# Fitting an antibody Fv to a cyclophilin TM1367-like domain

The target is the cyclophilin TM1367-like domain-containing protein from candidate division WOR-3 bacterium, and the binder is an antibody Fv with a heavy chain (HC) and a light chain (LC).

Target sequence: MEFLEPKRIKVNIGGVIFRGTLNDTKTATEIYRILPIQSRGEVWGQEIYFYIPVKLENEAPVTEVKLGDIAYWPEGHALCVFLGLTPLSPNTSKLIPAAPVTVVGKVEAKLGDFLKIKQFTVRIEKDLTAQK

Starting design: VH: QVQLQQSDAELVKPGASVKISCKASGYTFTSSSMHWAKQKPEQGLEWIGYIIPIYDYTKYNEKFKGKATLTADKSSSTAYMQLNSLTSEDSAVYFCKRWLSGHWGQGTTLTVSS VL: DIQMTQSPASLSVSVGETVTITCRASENINGFLAWYQQKQGKSPQLLVYAADELEDGVPSRFSGSGSGTQYSLKINSLQSEDFGSYYCQHHTLQGHTFGGGTRLEIK

In silico complex, binder last:
Amino acid sequence: MEFLEPKRIKVNIGGVIFRGTLNDTKTATEIYRILPIQSRGEVWGQEIYFYIPVKLENEAPVTEVKLGDIAYWPEGHALCVFLGLTPLSPNTSKLIPAAPVTVVGKVEAKLGDFLKIKQFTVRIEKDLTAQK
Amino acid sequence: QVQLQQSDAELVKPGASVKISCKASGYTFTSSSMHWAKQKPEQGLEWIGYIIPIYDYTKYNEKFKGKATLTADKSSSTAYMQLNSLTSEDSAVYFCKRWLSGHWGQGTTLTVSS
Amino acid sequence: DIQMTQSPASLSVSVGETVTITCRASENINGFLAWYQQKQGKSPQLLVYAADELEDGVPSRFSGSGSGTQYSLKINSLQSEDFGSYYCQHHTLQGHTFGGGTRLEIK
Repeated sequence: MEFLEPKRIKVNIGGVIFRGTLNDTKTATEIYRILPIQSRGEVWGQEIYFYIPVKLENEAPVTEVKLGDIAYWPEGHALCVFLGLTPLSPNTSKLIPAAPVTVVGKVEAKLGDFLKIKQFTVRIEKDLTAQK
Repeated sequence: QVQLQQSDAELVKPGASVKISCKASGYTFTSSSMHWAKQKPEQGLEWIGYIIPIYDYTKYNEKFKGKATLTADKSSSTAYMQLNSLTSEDSAVYFCKRWLSGHWGQGTTLTVSS
Repeated sequence: DIQMTQSPASLSVSVGETVTITCRASENINGFLAWYQQKQGKSPQLLVYAADELEDGVPSRFSGSGSGTQYSLKINSLQSEDFGSYYCQHHTLQGHTFGGGTRLEIK
């Protein structure tokens, strides 16, 4: 059985850099293929969401996500990055998106990282530095 | 073939309440939020609020808090809007719609008349 | 709630002209803005979302633009079927208020 190489990514939110990977969903594969993406983000609690130029189905919808997850929200035409509590979340161990989403990846994040962000322009791109 | 089928027109007296329904078909009802809008004759659209059926979460335009109550029945894929304490200002066409889709209900005309 | 100020309220133009309708948000909505067309007696139809993304099947003579608090819908080479009412709406998770509308009439 062959191991797939990780789809390494870098997410820059207002100058704060988060490194991570996209997963092996069809959704994540399509997103990775069209990187880089730059868009202005909007916040919902400590979630940041931003427009992406894809129209895909909700491949594997979930109603709960984890800190650092990146998810695709089809109706919003957006990626979502979860850096802490959303308005629906009961605690930091149970993050609830605004609608069912498909998790497409994750970044390394710690509680409190959201507070470092002063503006919400988002750039997500392939992380070629991790290959060196 | 997404369809949003709204309940029939209503003629009611001032002070009464009415409950308008919006039955969804052709998609998974809990996969999206359901929005409601008001349009008075020859006037613009007003956003009333939305419900996220899977969570029973509602968000209202402040103007409609206390006037409108949004609910959903997941087993029948039906969203509801109740309007209370009706006055002539509530006479309008009311639409349900999905978020950012071309799929709107056909509208329900409410007439409040003494 | 975020307020949407749409202008003009009405506009009389001839077929073949180019029109621009504007919408201003009371707060930065970061491009989360939609445009709708409504024919009399019909439900609204989505034209544009995310400020500048055309809905499938919408003619290319329609275009959206803008950022921050200022947004526009442009109709190039107006056709007879384009007359009707137009509305902007922000679509952030904070709310979904509509602009006041623009009635586009034949001159």

Every structure and every binding outcome described here was computed, not measured at the bench. Residues are numbered sequentially along each chain.

## CDR-H2 and its neighbours on the heavy chain

The first variant combined three heavy-chain mutations: I54W and Y55M in CDR-H2, and R98Y in CDR-H3. It was a large predicted loss, so the starting design remained the template. There, HC I54 rested against target T63 and P100. HC Y55 covered T63, L88, I96, P97 and A98, and its side chain hydrogen-bonded to the backbone of P97. HC R98 only skimmed target E75. The model found no placement of the variant it could trust, so there are no new contacts to read. Tryptophan is much larger than isoleucine and may have been hard to fit at position 54, but with three simultaneous changes the blame cannot be assigned.

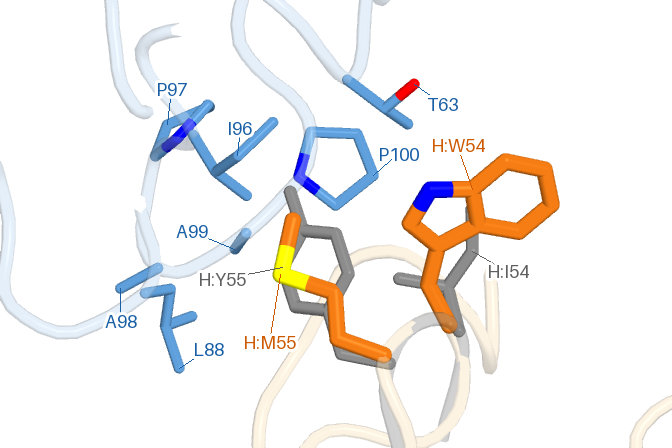
Close-up of HC Y55M and HC I54W near target T63, L88, I96, P97, A98, A99 and P100, with the old side chains in gray, the new ones in orange and the target residues in blue. Dashes in these pictures mark polar contacts in a single prediction; the text counts only contacts that most of the models share.

The next variant joined HC S32K in CDR-H1 and HC Y57D in CDR-H2 to LC Q94P in CDR-L3. It was far less likely to bind, by the model, and the template stood. HC S32 had made only slight contact with target E75, and LC Q94 only slight contact with V43. HC Y57 had done more, lying against target L88. Aspartate is charged and smaller than tyrosine, which probably made it a poor partner for that leucine. Again no reliable placement emerged, and the three effects cannot be separated.

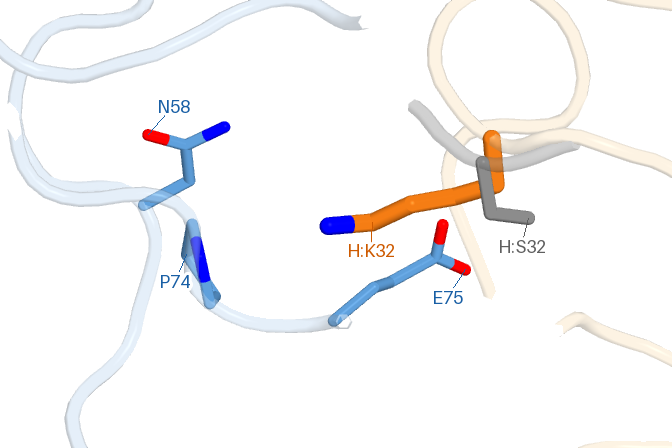
Close-up of HC S32K, laid onto the earlier design's pose, with target N58, P74 and E75.

HC Y55E was tested alone. The modelled interaction became much weaker, and the template was kept. Tyrosine had offered a broad ring to target T63, L88, I96, P97 and A98, as well as its hydrogen bond to the backbone of P97. Glutamate brings a negative charge to a largely nonpolar patch, which is the likely problem. The model could not place this variant with confidence either.

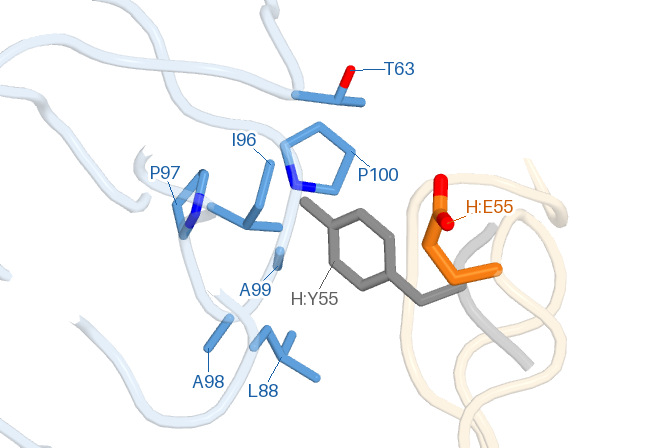
Close-up of HC Y55E, laid onto the earlier design's pose, with target T63, L88, I96, P97, A98, A99 and P100.

Another variant paired HC Y55N with two light-chain mutations, D56Y in CDR-L2 and T92I in CDR-L3. It underperformed the template badly in silico and was dropped. In the template, LC D56 formed a salt bridge with target K55, and LC T92 sat against target E42. Asparagine is smaller and more polar than tyrosine, so it may have suited the nonpolar surface beneath HC position 55 less well. With no dependable pose and three mutations, that remains only one possible contributor.

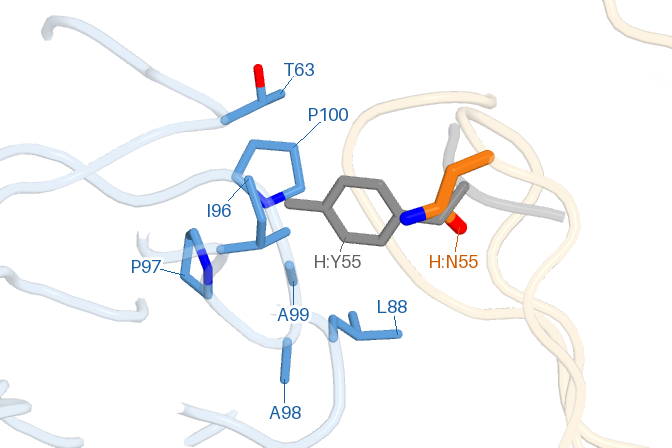
Close-up of HC Y55N, laid onto the earlier design's pose, with target T63, L88, I96, P97, A98, A99 and P100.

## CDR-L1 at the E42 edge, and CDR-H2 again

LC N30H changed a single residue in CDR-L1. It gave a clear predicted loss, though not one of the largest, and the template did not change. LC N30 had used its side chain to hydrogen-bond both to target E42 and to the backbone of G41. Histidine is bulkier, and its ring may not have fitted where the compact asparagine did. The variant's placement was too uncertain to show what replaced those bonds.

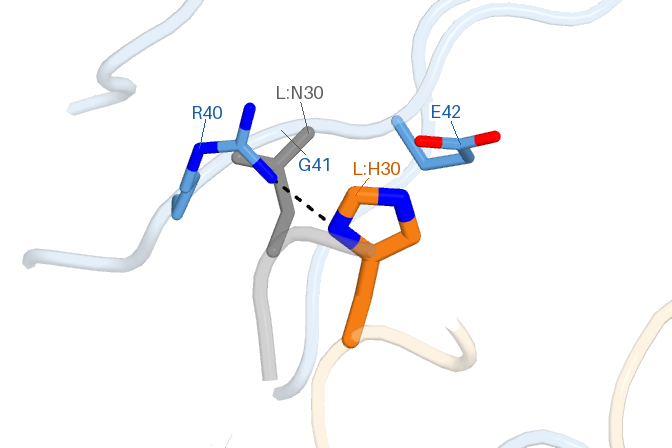
Close-up of LC N30H with target R40, G41 and E42.

HC Y55M was then tried by itself. It outperformed the template by a wide margin in silico and became the new template. Methionine gave up the tyrosine's contacts with target L88, I96 and P97, along with the hydrogen bond to the P97 backbone. It kept T63 and A98 and added A99 and P100. Close by, HC S31 now met target P61, and HC I52 reached A99 and P100. A flexible, nonpolar side chain seems to suit this surface of small and proline residues, apparently by more than the lost hydrogen bond was worth.

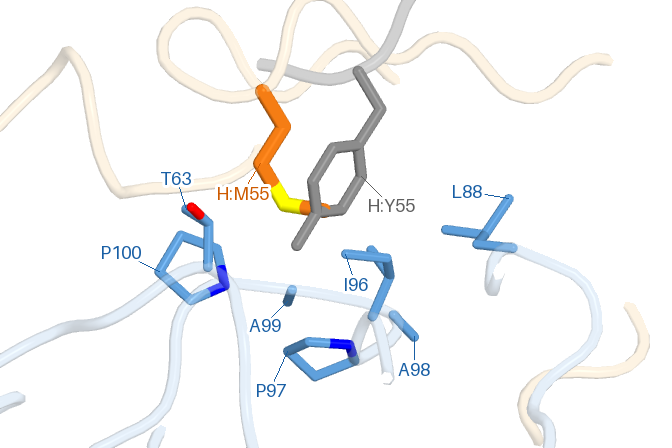
Close-up of HC Y55M with target T63, L88, I96, P97, A98, A99 and P100.

LC G31D, next to N30 in CDR-L1, was added to that template. It brought a predicted gain and was carried forward. The glycine had made no lasting contact with the target, and the new aspartate only came near target R40. Opposite charges could attract there, but the contacts do not really account for the improvement: HC S31 lost its contact with P61, and LC N30 lost its bond to the G41 backbone.

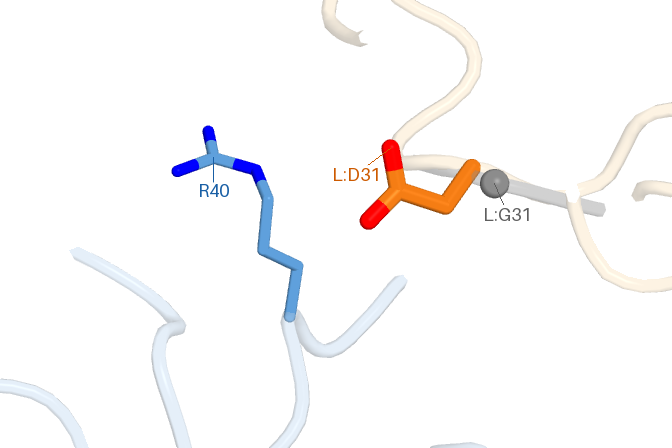
Close-up of LC G31D with target R40.

LC N30D swapped an amide for an acid of nearly the same size. The modelled interaction became much weaker, and the template was retained. LC N30 had still been hydrogen-bonded to target E42. Aspartate lay against target R40 instead, but it also put a negative charge close to E42. Repulsion between the two acids is the likely cost, and the neighbouring arginine evidently did not make up for it.

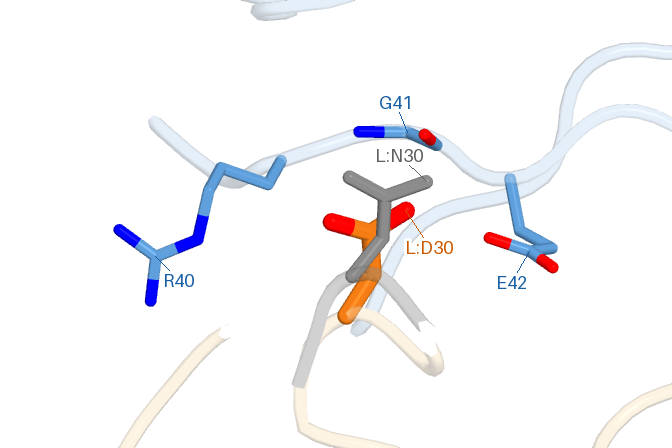
Close-up of LC N30D with target R40, G41 and E42.

## Contacts across both chains

One variant carried HC S33A in CDR-H1, LC Y49A in the framework and LC T92H in CDR-L3. It was a large predicted loss, leaving the template in place. HC S33 had bonded to target E75 through both its backbone and its side chain, LC Y49 had lain against target H77, and LC T92 against target E42. Alanine is far smaller than tyrosine and would leave H77 less well covered, which may have hurt. The model offered no trustworthy pose, and nothing separates the three mutations.

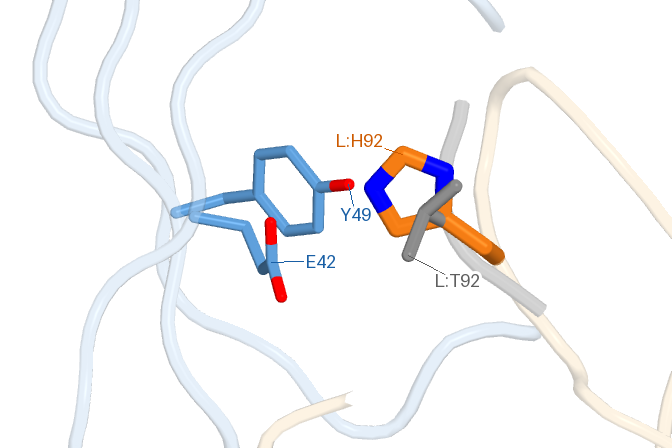
Close-up of LC T92H with target E42 and Y49.

The following variant grouped HC I54V and HC M55Y in CDR-H2 with HC W99R in CDR-H3. By the model it was far less likely to bind, and the template was unchanged. Some contacts actually increased: V54 sat more firmly against target T63 and P100, and R99 against W73. Y55 regained L88, I96 and the bond to the P97 backbone. In exchange, Y55 gave up A98, A99 and P100, HC I52 lost A99 and P100, and HC L100 lost H77. Losing the flexible methionine probably contributed, but this variant alone cannot show how much.

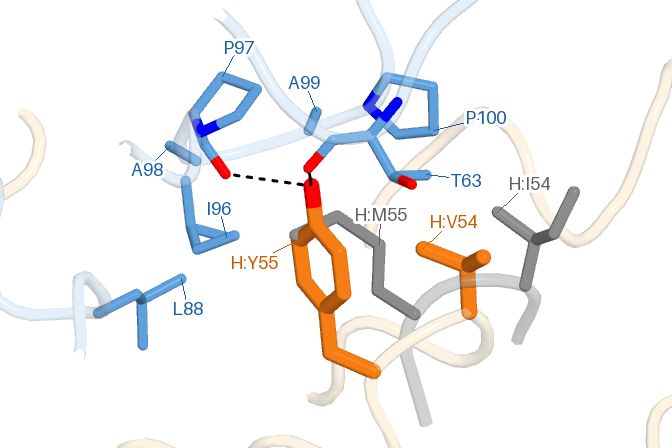
Close-up of HC M55Y and HC I54V with target T63, L88, I96, P97, A98, A99 and P100.

Next came HC S32N together with LC N30L and LC D56F. It fell far short of the template in silico and was set aside. HC S32 had touched target E75 only lightly, while LC N30 held its hydrogen bond to E42 and LC D56 its salt bridge with K55. Leucine's side chain cannot form a hydrogen bond with E42, a plausible part of the loss. No reliable pose was available to test that idea, and the mutations were not separated.

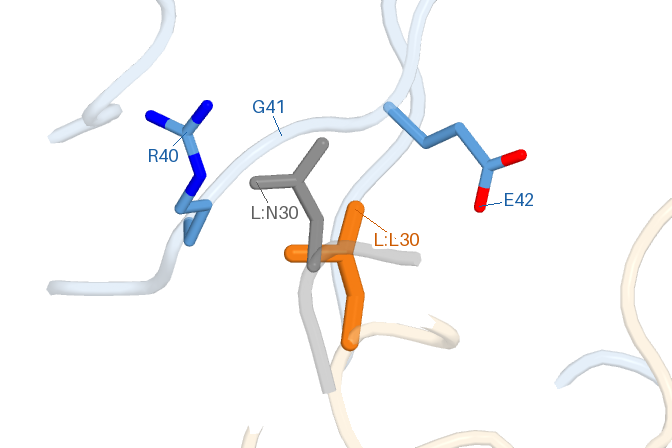
Close-up of LC N30L with target R40, G41 and E42.

## The centre of CDR-L1, with changes around it

A further variant combined HC Y57I with LC F32R and LC E53P. It was a predicted gain, and all three mutations entered the template. LC R32 stayed against target E42 and Y49, formed a salt bridge with E42 and bonded to the backbone of G76. Its positive charge is a natural match for E42, which may explain some of the improvement. The other two replacements touched the target less than before: I57 only brushed L88 and A98, and P53 lost E53's hydrogen bond to target Y51. Elsewhere, HC R98 gained a salt bridge with target E57, while LC D56 lost the one with K55. The gain belongs to the set, not to any one member.

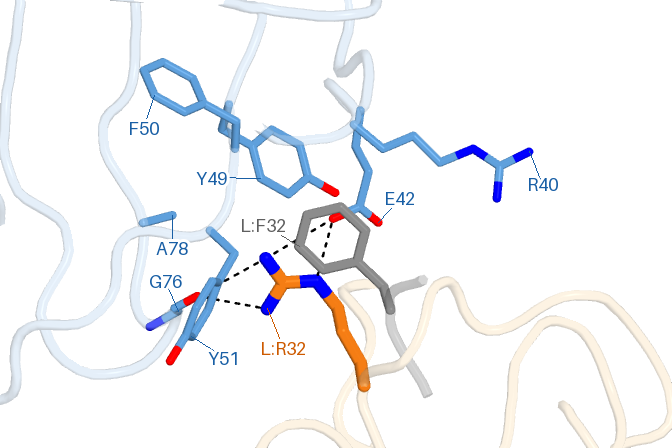
Close-up of LC F32R with target R40, E42, Y49, F50, Y51, G76 and A78.

Another combination was HC S31D, LC R32F and LC G95S. It produced a large predicted loss, and the template held. Phenylalanine touched target G41, E42, Y49 and Y51 but could not replace arginine's salt bridge with E42, a likely factor. HC D31 made looser contact with P61 and P100 than serine had, and LC position 95 had no steady target contact either way. The whole binder also shifted on the target, and HC S33 lost its side-chain bond to E75, so the causes remain entangled.

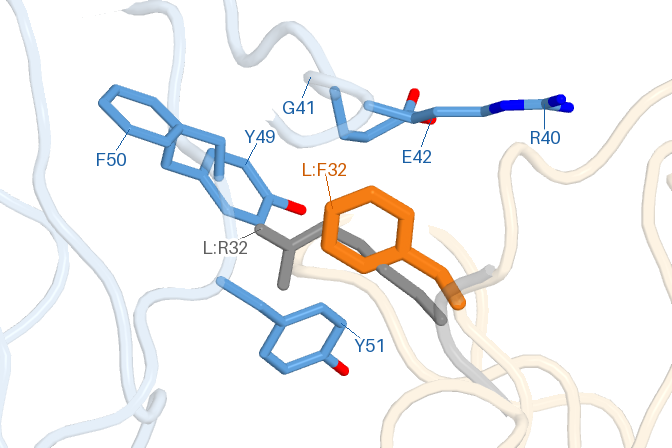
Close-up of LC R32F, with the old binder laid onto the new pose, and target R40, G41, E42, Y49, F50 and Y51.

## HC position 55 in the updated interface

HC M55Y was made alone. The modelled interaction weakened greatly, so methionine stayed. Tyrosine recovered the bond to the P97 backbone and contact with I96, and HC I54 moved against T63 and P100. But M55's contact with P100 went, as did HC I52's contacts with A99 and P100 and HC L100's with P74. The flexible side chain again appears to fit better with its surroundings than the rigid ring does.

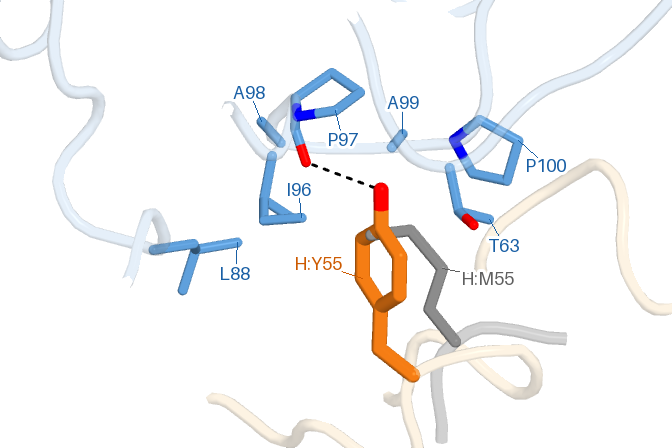
Close-up of HC M55Y with target T63, L88, I96, P97, A98, A99 and P100.

The overall best was therefore the template carrying HC Y55M and Y57I with LC G31D, F32R and E53P. It was predicted to be far better than the starting design.

Final design: VH: QVQLQQSDAELVKPGASVKISCKASGYTFTSSSMHWAKQKPEQGLEWIGYIIPIMDITKYNEKFKGKATLTADKSSSTAYMQLNSLTSEDSAVYFCKRWLSGHWGQGTTLTVSS VL: DIQMTQSPASLSVSVGETVTITCRASENINDRLAWYQQKQGKSPQLLVYAADPLEDGVPSRFSGSGSGTQYSLKINSLQSEDFGSYYCQHHTLQGHTFGGGTRLEIK

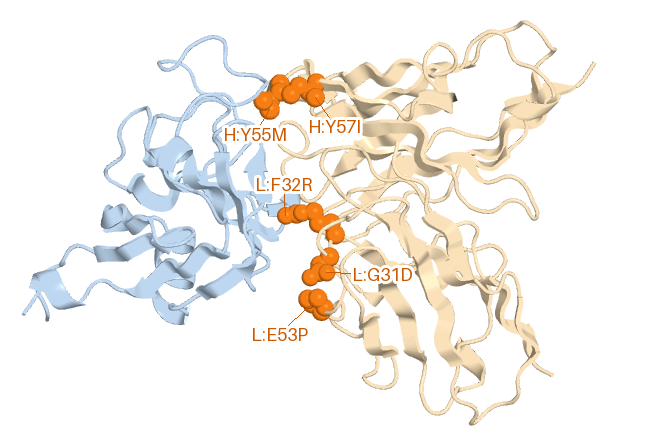
The whole final complex, with the target in pale blue, the binder in pale orange and the side chains that differ from the start as orange spheres.

## What this target wants from a binder

The clearest lesson is at HC position 55, facing target T63, A99 and P100. The predictions favor methionine there: exchanging it with tyrosine alone had a large effect in both directions. Glutamate alone did badly, so a charge is best avoided. Asparagine also failed, but only in company.

At LC position 30, beside target E42, the predictions favor the neutral, hydrogen-bonding asparagine. Aspartate was much worse and histidine worse, each tested alone; leucine failed only within a group. One position along, LC D31 helped by itself, for reasons the contacts leave unclear.

At LC position 32, a positively charged arginine looks well matched to E42, though it was only ever gained or lost alongside other mutations. Target K55 invites an acid, and LC E55 supplies one in the final model. The salt bridge from LC D56 seems less essential, since it disappeared in a variant that improved.

HC S33, W99 and L100 gather around target P74 and E75 and are reasonable to preserve, although no mutation there was tested alone. More contacts did not always mean a better prediction, so a new side chain should be judged by its fit with its neighbours as well as by what it touches.